A tryptophan on a helix of a helix-turn-helix transcriptional regulator from Micromonospora sits at the centre of this site, among aliphatic and acidic side chains. The binder is an antibody Fv, numbered sequentially along each chain. All structures and binding outcomes here are computed, not measured.

Target: MTRSRAQDLNVCGVTAAIAVIDGKWKTALLWLLESGPRRPGELRRQLPGLTEKVLTQALREMEGDGLVHREAYEVLPLKTEYSLTTFGRELAEALAPLSDWGHRRLDKLAEARTAS

Starting design: VH: EVQLVESGGGLVQPGGSLRLSCAASGFSLYYYVMHWVRQAPGKGLEWVASIGESFGWISYADSVKGRFTISADTSKNTAYLQMNSLRAEDTAVYYCARSRPGFETRRDSFDYWGQGTLVTVSS VL: DIQMTQSPSSLSASVGDRVTITCRASQSISSYLAWYQQKPGKAPKLLIYSASSLQSGVPSRFSGSRSGTDFTLTISSLQPEDFATYYCQQSLQTPLTFGQGTKVEIK

Co-folded model of the target and the binder:
Amino acid sequence: MTRSRAQDLNVCGVTAAIAVIDGKWKTALLWLLESGPRRPGELRRQLPGLTEKVLTQALREMEGDGLVHREAYEVLPLKTEYSLTTFGRELAEALAPLSDWGHRRLDKLAEARTAS
Amino acid sequence: EVQLVESGGGLVQPGGSLRLSCAASGFSLYYYVMHWVRQAPGKGLEWVASIGESFGWISYADSVKGRFTISADTSKNTAYLQMNSLRAEDTAVYYCARSRPGFETRRDSFDYWGQGTLVTVSS
Amino acid sequence: DIQMTQSPSSLSASVGDRVTITCRASQSISSYLAWYQQKPGKAPKLLIYSASSLQSGVPSRFSGSRSGTDFTLTISSLQPEDFATYYCQQSLQTPLTFGQGTKVEIK
């Protein structure tokens, strides 16, 4: 069953946005890819808890959501890079004010602990 | 108020080891990126290593990879730099610093620094 | 790796002078560029982030600008407390890299 029905459009834009970054690793991957194209091995070295299987699945889902682009270069050794699409970069930019809000909340929690 | 205090520097022979500590207060290091940056006497600044504990991120400069290990203990709000196989060229003041990990353009800009701790590697 | 080439390596200036320090990145870093001030025996202090944004508590005589891969720190009217060494740093990706520094001295 496809999700092209008007009923699915009852999901607010915030909920739809959260759904594409849901999961442990997708925000970290967006963060790393914001600075430019990365090879899968580079992503894993910088995220030591991330297995190859989990990385491959996360990148596939992000590609299916239109957030990343996979480029395969015919060079030796064979080179695959991932990068943000224009849409993925727009999402990363949209996350900035939310990230700032989250950091202000964390600062408030730290102040409360220091005060007690 | 945000504070970072380094400790653990000292004199050590080539091939030796030291462990540096960076005690953080006024914030939880779990939610920030913690960095080590060093400065050899009379020289410029050189990034050494970074850790983003909450999102499992670690990165090292090529000059220290395999010899140094960055880590953090959230319960003590302290970051560490374990330095092994030390060489004369590792002689420097070692600073810890923090940055925000978010999707902000402040990313990896170091808004707070410790006072530094001197590591001297000499025979 | 992204190389940051900073110039000049040193300059002499008088109080009240307009001082300009430049930094060139070896490739595009967008606006991911920070400027630091360091006085002898002290840790660096963040002045400018995101190429042109002034850090809280930093005097407005400091400003930053970008043109492509060329970045500029300007001190509009040099004050006695501004004699220091200044560093640029690309904040785009690891390895995080600094310019070699610019020492601003009393003329």

That tryptophan is the target's W31, which the starting design approaches with heavy-chain CDR-H2 and CDR-H3. Each round is compared with the parent sequence, the best design so far.

## Round 1: heavy-chain W57F

W57F is predicted to improve binding. The CDR-H2 tryptophan packs on the target's W31, L32, Q46 and L47 and hydrogen bonds to Q46. Phenylalanine gives up L47 and that bond, while light-chain T94 gains a hydrogen bond to Q46. The smaller ring may fit better, with its polar job passed to another residue. W57F joins the parent sequence.

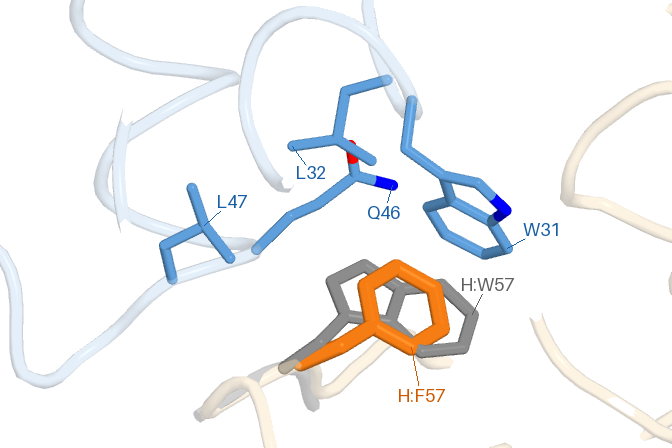
Heavy-chain W57F beside target W31, L32, Q46 and L47, with the old side chain gray, the new one orange and the target blue. These views use one predicted model apiece and draw its polar contacts as dashes; the text goes by what most predictions agree on, which may be fewer bonds.

## Round 2: heavy-chain F103W

The expected effect of F103W on affinity is strongly detrimental. This CDR-H3 phenylalanine lies on a hydrophobic patch of target L30, W31, A92, L95 and A96. Tryptophan keeps those contacts and adds T27, while heavy-chain R100 gains a salt bridge to target D107 and heavy-chain E104 stops packing on target D100. The contacts do not explain so large a drop, though the bigger ring may strain the fit. F103 stays.

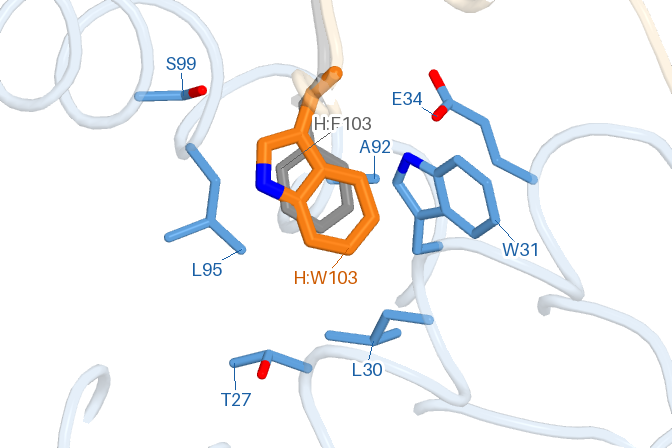
Heavy-chain F103W among target T27, L30, W31, A92 and L95.

## Round 3: heavy-chain F57S

The F57S binder is a far weaker predicted hit than the parent sequence. Phenylalanine covers target W31, L32 and Q46, whereas with serine the antibody cannot be placed reliably. A small polar group probably leaves too much of this surface uncovered, and F57 is kept.

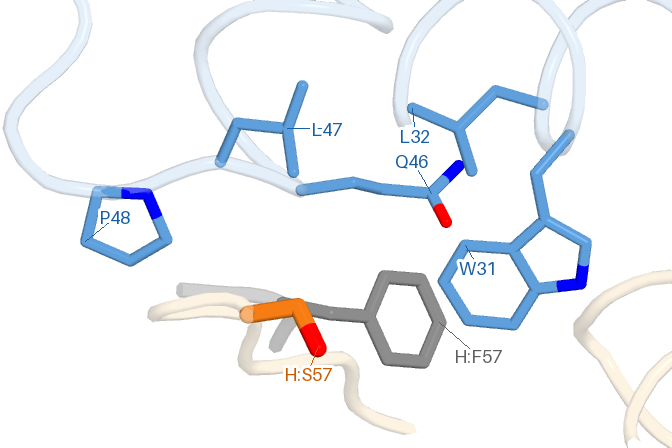
Heavy-chain F57S near target W31, L32, Q46 and L47.

## Round 4: heavy-chain Y31F+F55V+F57W

For Y31F+F55V+F57W, the computed call is greatly weakened binding. In CDR-H1, position 31 still packs on target L106. In CDR-H2, F55 rests on target A28 and W31, but valine only grazes W25, A28 and L47. The restored tryptophan at 57 bonds to target Q46 again, and the light-chain T94 bond disappears. Lost aromatic packing and the reversal of round 1 may both contribute, so no single substitution can be blamed. None is kept.

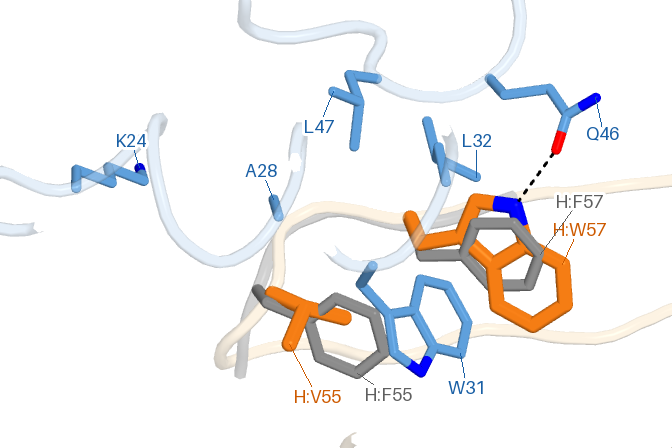
Heavy-chain F57W and F55V near target A28, W31, L32, Q46 and L47.

## Round 5: heavy-chain R100L

Against the parent sequence, R100L diminishes predicted binding. The CDR-H3 arginine forms a salt bridge with target D100 and packs on H103, and leucine keeps only the packing. Heavy-chain R106 takes over the bridge and light-chain Q93 bonds to target S35, but heavy-chain Y32 slips off H103. This acidic stretch seems to prefer a positive charge at 100, so arginine remains.

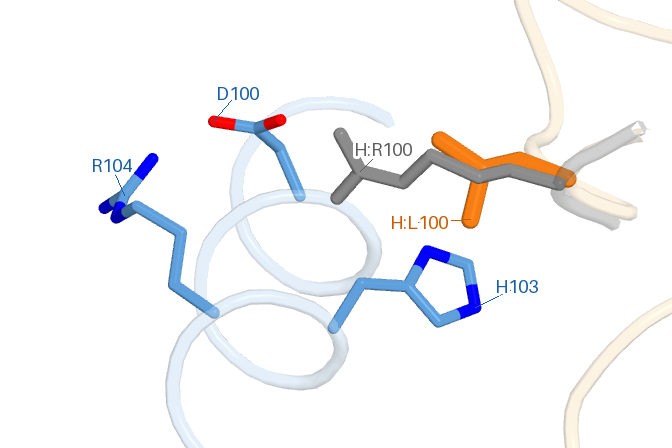
Heavy-chain R100L beside target D100, H103 and R104.

## Round 6: heavy-chain Y31D+P101V, light-chain Y32F

The modelled effect of heavy-chain Y31D+P101V with light-chain Y32F is detrimental. Aspartate at 31 still touches target L106. In CDR-H3, proline's packing on target H103 gives way to backbone hydrogen bonds with S99 and H103, and heavy-chain R100 switches from target D100 to D107. In CDR-L1, removing the hydroxyl ends a hydrogen bond to target E34. Losing proline's rigidity could matter, but the causes cannot be separated. The set is dropped.

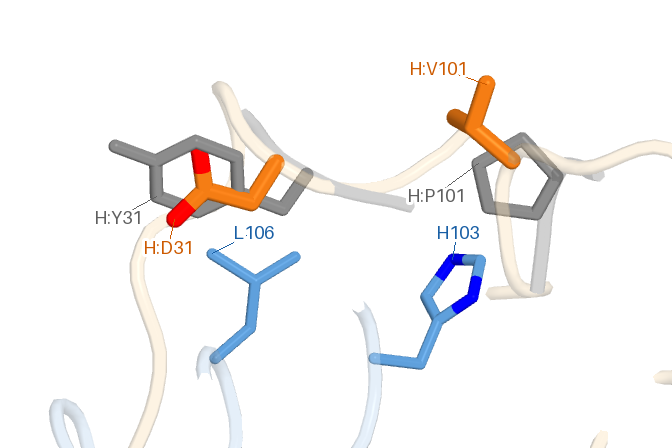
Heavy-chain P101V and Y31D beside target H103 and L106.

## Round 7: heavy-chain Y32P

Y32P makes a weaker predicted hit. This CDR-H1 tyrosine packs on target H103 and hydrogen bonds to D107, while proline makes no lasting contact. Heavy-chain R100 and P101 form new backbone-mediated bonds with H103, but lose their D100 salt bridge and H103 packing, respectively. Tyrosine's ring and hydroxyl appear well matched to this helix, and it stays.

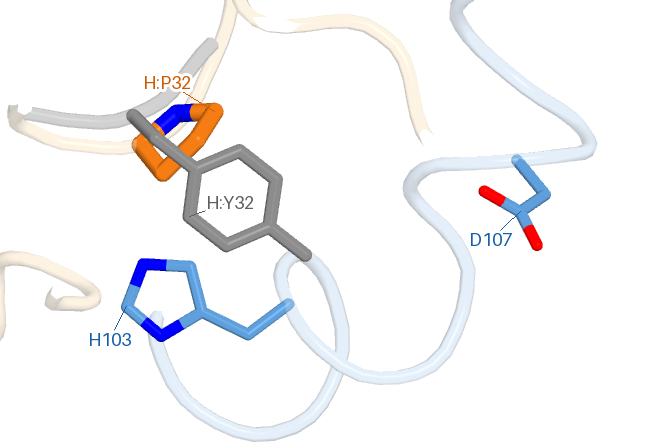
Heavy-chain Y32P beside target H103 and D107.

## Round 8: light-chain Y32T

The computed call for light-chain Y32T is essentially unchanged binding. Threonine loses tyrosine's hydrogen bond to target E34. Meanwhile heavy-chain E104 leaves target D100 to contact E34 and E93, and heavy-chain R100 trades target D100 for D107. The tyrosine's bond therefore looks dispensable, or at least easy to compensate. The parent sequence stands.

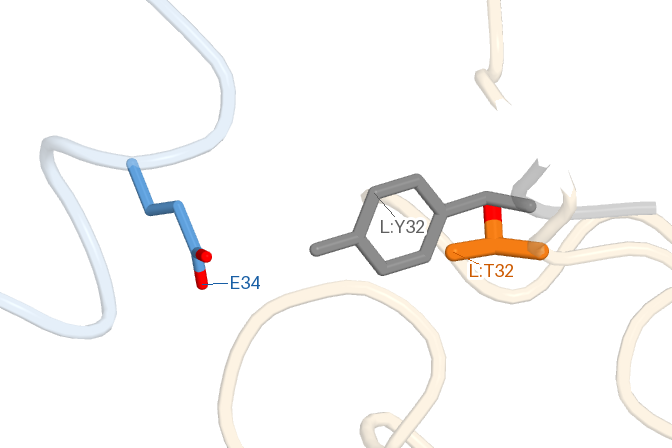
Light-chain Y32T beside target E34.

## Round 9: heavy-chain F103R

F103R is predicted to diminish binding sharply. Phenylalanine sits against target L30, W31, A92, L95 and A96, and the arginine variant yields no trustworthy arrangement of the complex. Burying a charge among these nonpolar groups is probably costly. The substitution is discarded.

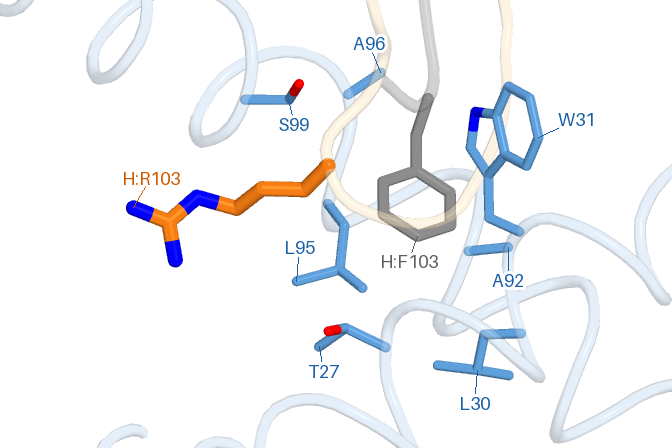
Heavy-chain F103R, laid onto the earlier design's pose, among target L30, W31, A92, L95 and A96.

## Round 10: heavy-chain R107L

For R107L, the expected effect on affinity is severely detrimental. This CDR-H3 arginine packs on target W31, hydrogen bonds to its backbone and forms a salt bridge with E34. With leucine, the binding geometry becomes uncertain. Leucine can supply neither polar interaction, which suggests that a long, positively charged side chain is needed here. R107 is retained.

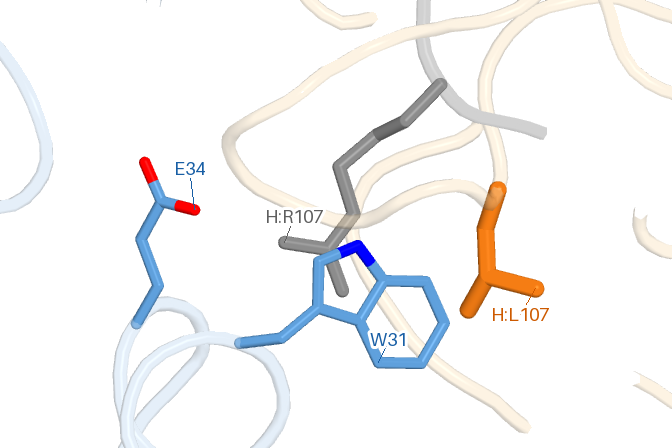
Heavy-chain R107L, laid onto the earlier design's pose, beside target W31 and E34.

## Round 11: heavy-chain D108F

The D108F binder is a stronger predicted hit than the parent sequence. The CDR-H3 aspartate only brushes target W31, whereas phenylalanine packs against it. An aromatic ring is a more natural neighbour for an indole than a carboxylate is, which plausibly explains the gain. D108F is carried forward.

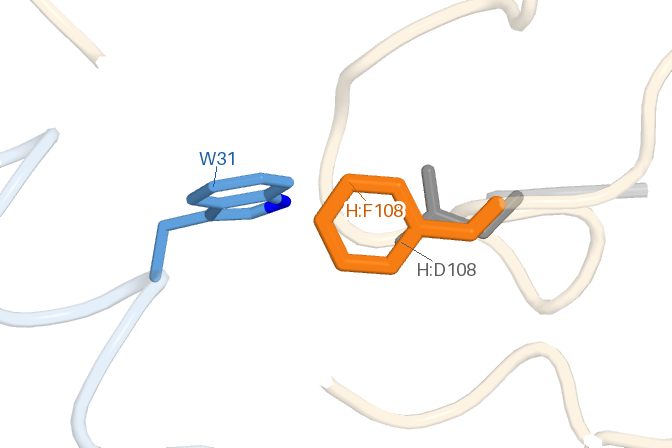
Heavy-chain D108F beside target W31.

## Round 12: heavy-chain G52L+G102D+R107K

The computed call for G52L+G102D+R107K is improved binding. In CDR-H2, leucine packs on target W31 where glycine made no stable contact. In CDR-H3, position 102 exchanges a backbone bond to W31 for a hydrogen bond to target S99, although the aspartate lies near the like-charged D100. Lysine preserves arginine's contacts with target W31 and E34 and adds a bond to S35.

Nearby, heavy-chain V33 and P101 gain contacts with W31, and heavy-chain F55 reaches target T27. Fuller enclosure of the tryptophan is a likely explanation, but no substitution can be credited alone. All three enter the parent sequence.

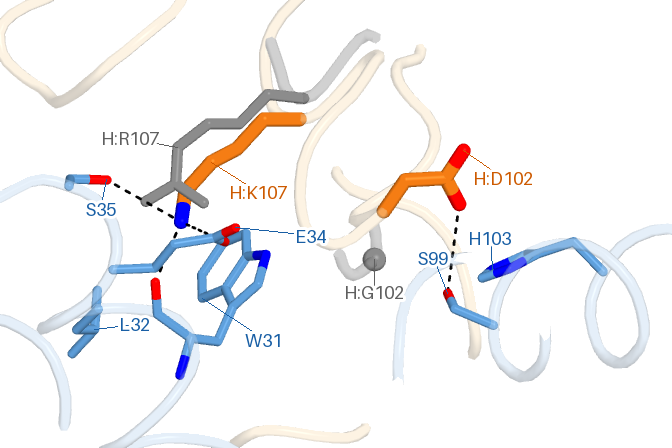
Heavy-chain R107K and G102D near target W31, E34, S35, S99 and H103.

## Round 13: heavy-chain F103V

Compared with the parent sequence, F103V lowers predicted binding. Phenylalanine now spans target T27, L30, W31, E34, A92, L95 and A96, but valine reaches only W31 and A92. Heavy-chain E104 also loses its backbone bond to target E34. Together with the tryptophan and arginine variants, this suggests that the patch selects for size as well as hydrophobicity. F103 stays.

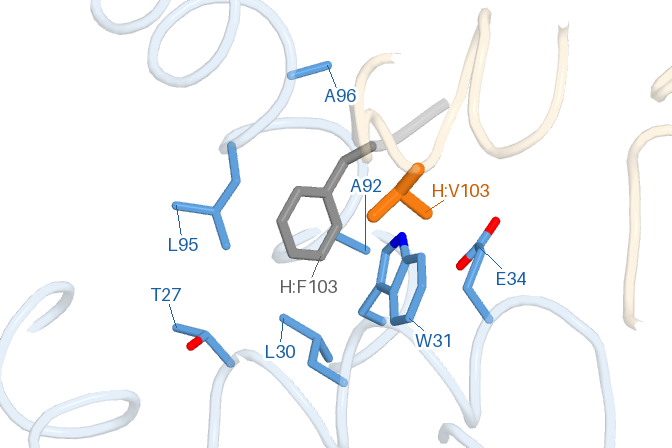
Heavy-chain F103V among target T27, L30, W31, A92, L95 and A96.

## Round 14: heavy-chain G26K

No effect on affinity is expected from G26K. This CDR-H1 glycine only skims target A110, and lysine finds no consistent partner. The position seems too peripheral to matter, and the parent sequence is unchanged.

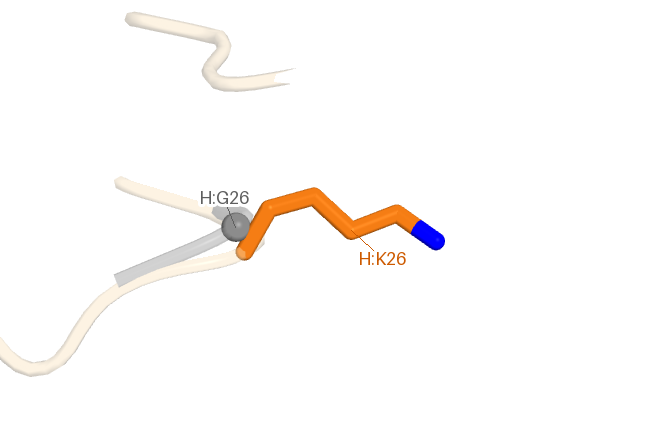
Heavy-chain G26K, with no target residue close enough to be drawn.

## Round 15: heavy-chain F55M+G56E+F57Y

F55M+G56E+F57Y gives a weaker predicted hit. Methionine keeps target A28 and W31 but loses T27. Glutamate, replacing a glycine with only faint contacts, forms a salt bridge with target K24 and packs on W25. Tyrosine keeps phenylalanine's contacts and adds target L47, while heavy-chain I58 loses target P48. The new contacts may come at the price of a poorer CDR-H2 fit, though the cause is unresolved. The set is not adopted.

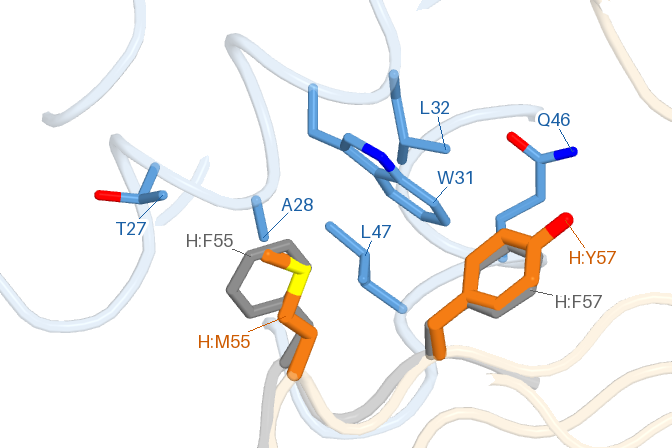
Heavy-chain F55M and F57Y near target T27, A28, W31, L32, Q46 and L47.

## What the target wants

The best design is the one from round 12, carrying heavy-chain G52L+W57F+G102D+R107K+D108F. Its interface is confidently modelled, and its predicted binding is far better than the starting design's.

Final design: VH: EVQLVESGGGLVQPGGSLRLSCAASGFSLYYYVMHWVRQAPGKGLEWVASILESFGFISYADSVKGRFTISADTSKNTAYLQMNSLRAEDTAVYYCARSRPDFETRKFSFDYWGQGTLVTVSS VL: DIQMTQSPSSLSASVGDRVTITCRASQSISSYLAWYQQKPGKAPKLLIYSASSLQSGVPSRFSGSRSGTDFTLTISSLQPEDFATYYCQQSLQTPLTFGQGTKVEIK

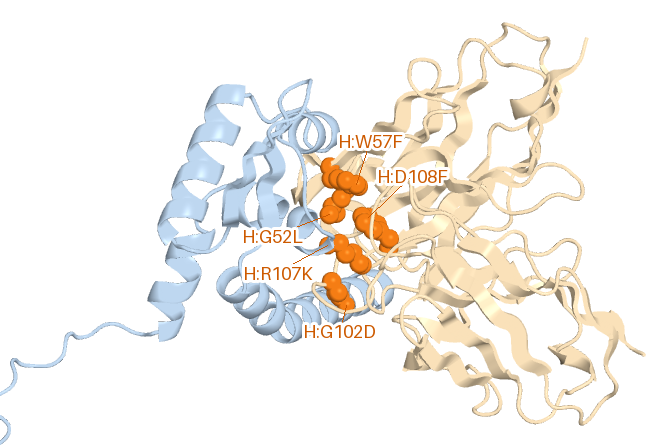
The final complex, with the target pale blue, the binder pale orange and the side chains that differ from the start as orange spheres.

Above all, the predictions favor enclosing target W31 with nonpolar side chains, here heavy-chain V33, L52, F55, F57, P101, F103 and F108. Phenylalanine is the preferred residue among those tried at heavy-chain 57, 103 and 108. At 103, which fills the patch around target L30, A92, L95 and A96, larger, smaller and charged replacements all fare worse.

Around that core, the predictions favor arginine or lysine at heavy-chain 107, facing target E34, and arginine at heavy-chain 100, near target D100 and D107. They also favor tyrosine at heavy-chain 32, against target H103 and D107. Light-chain 32 and heavy-chain 26 appear more tolerant.

The changes to avoid are stripping the ring from heavy-chain 32, 57 or 103, enlarging 57 or 103 to tryptophan, and replacing the positive charges at 100 or 107 with leucine. Extra contacts alone do not guarantee better predicted binding, so each should be weighed against what it displaces.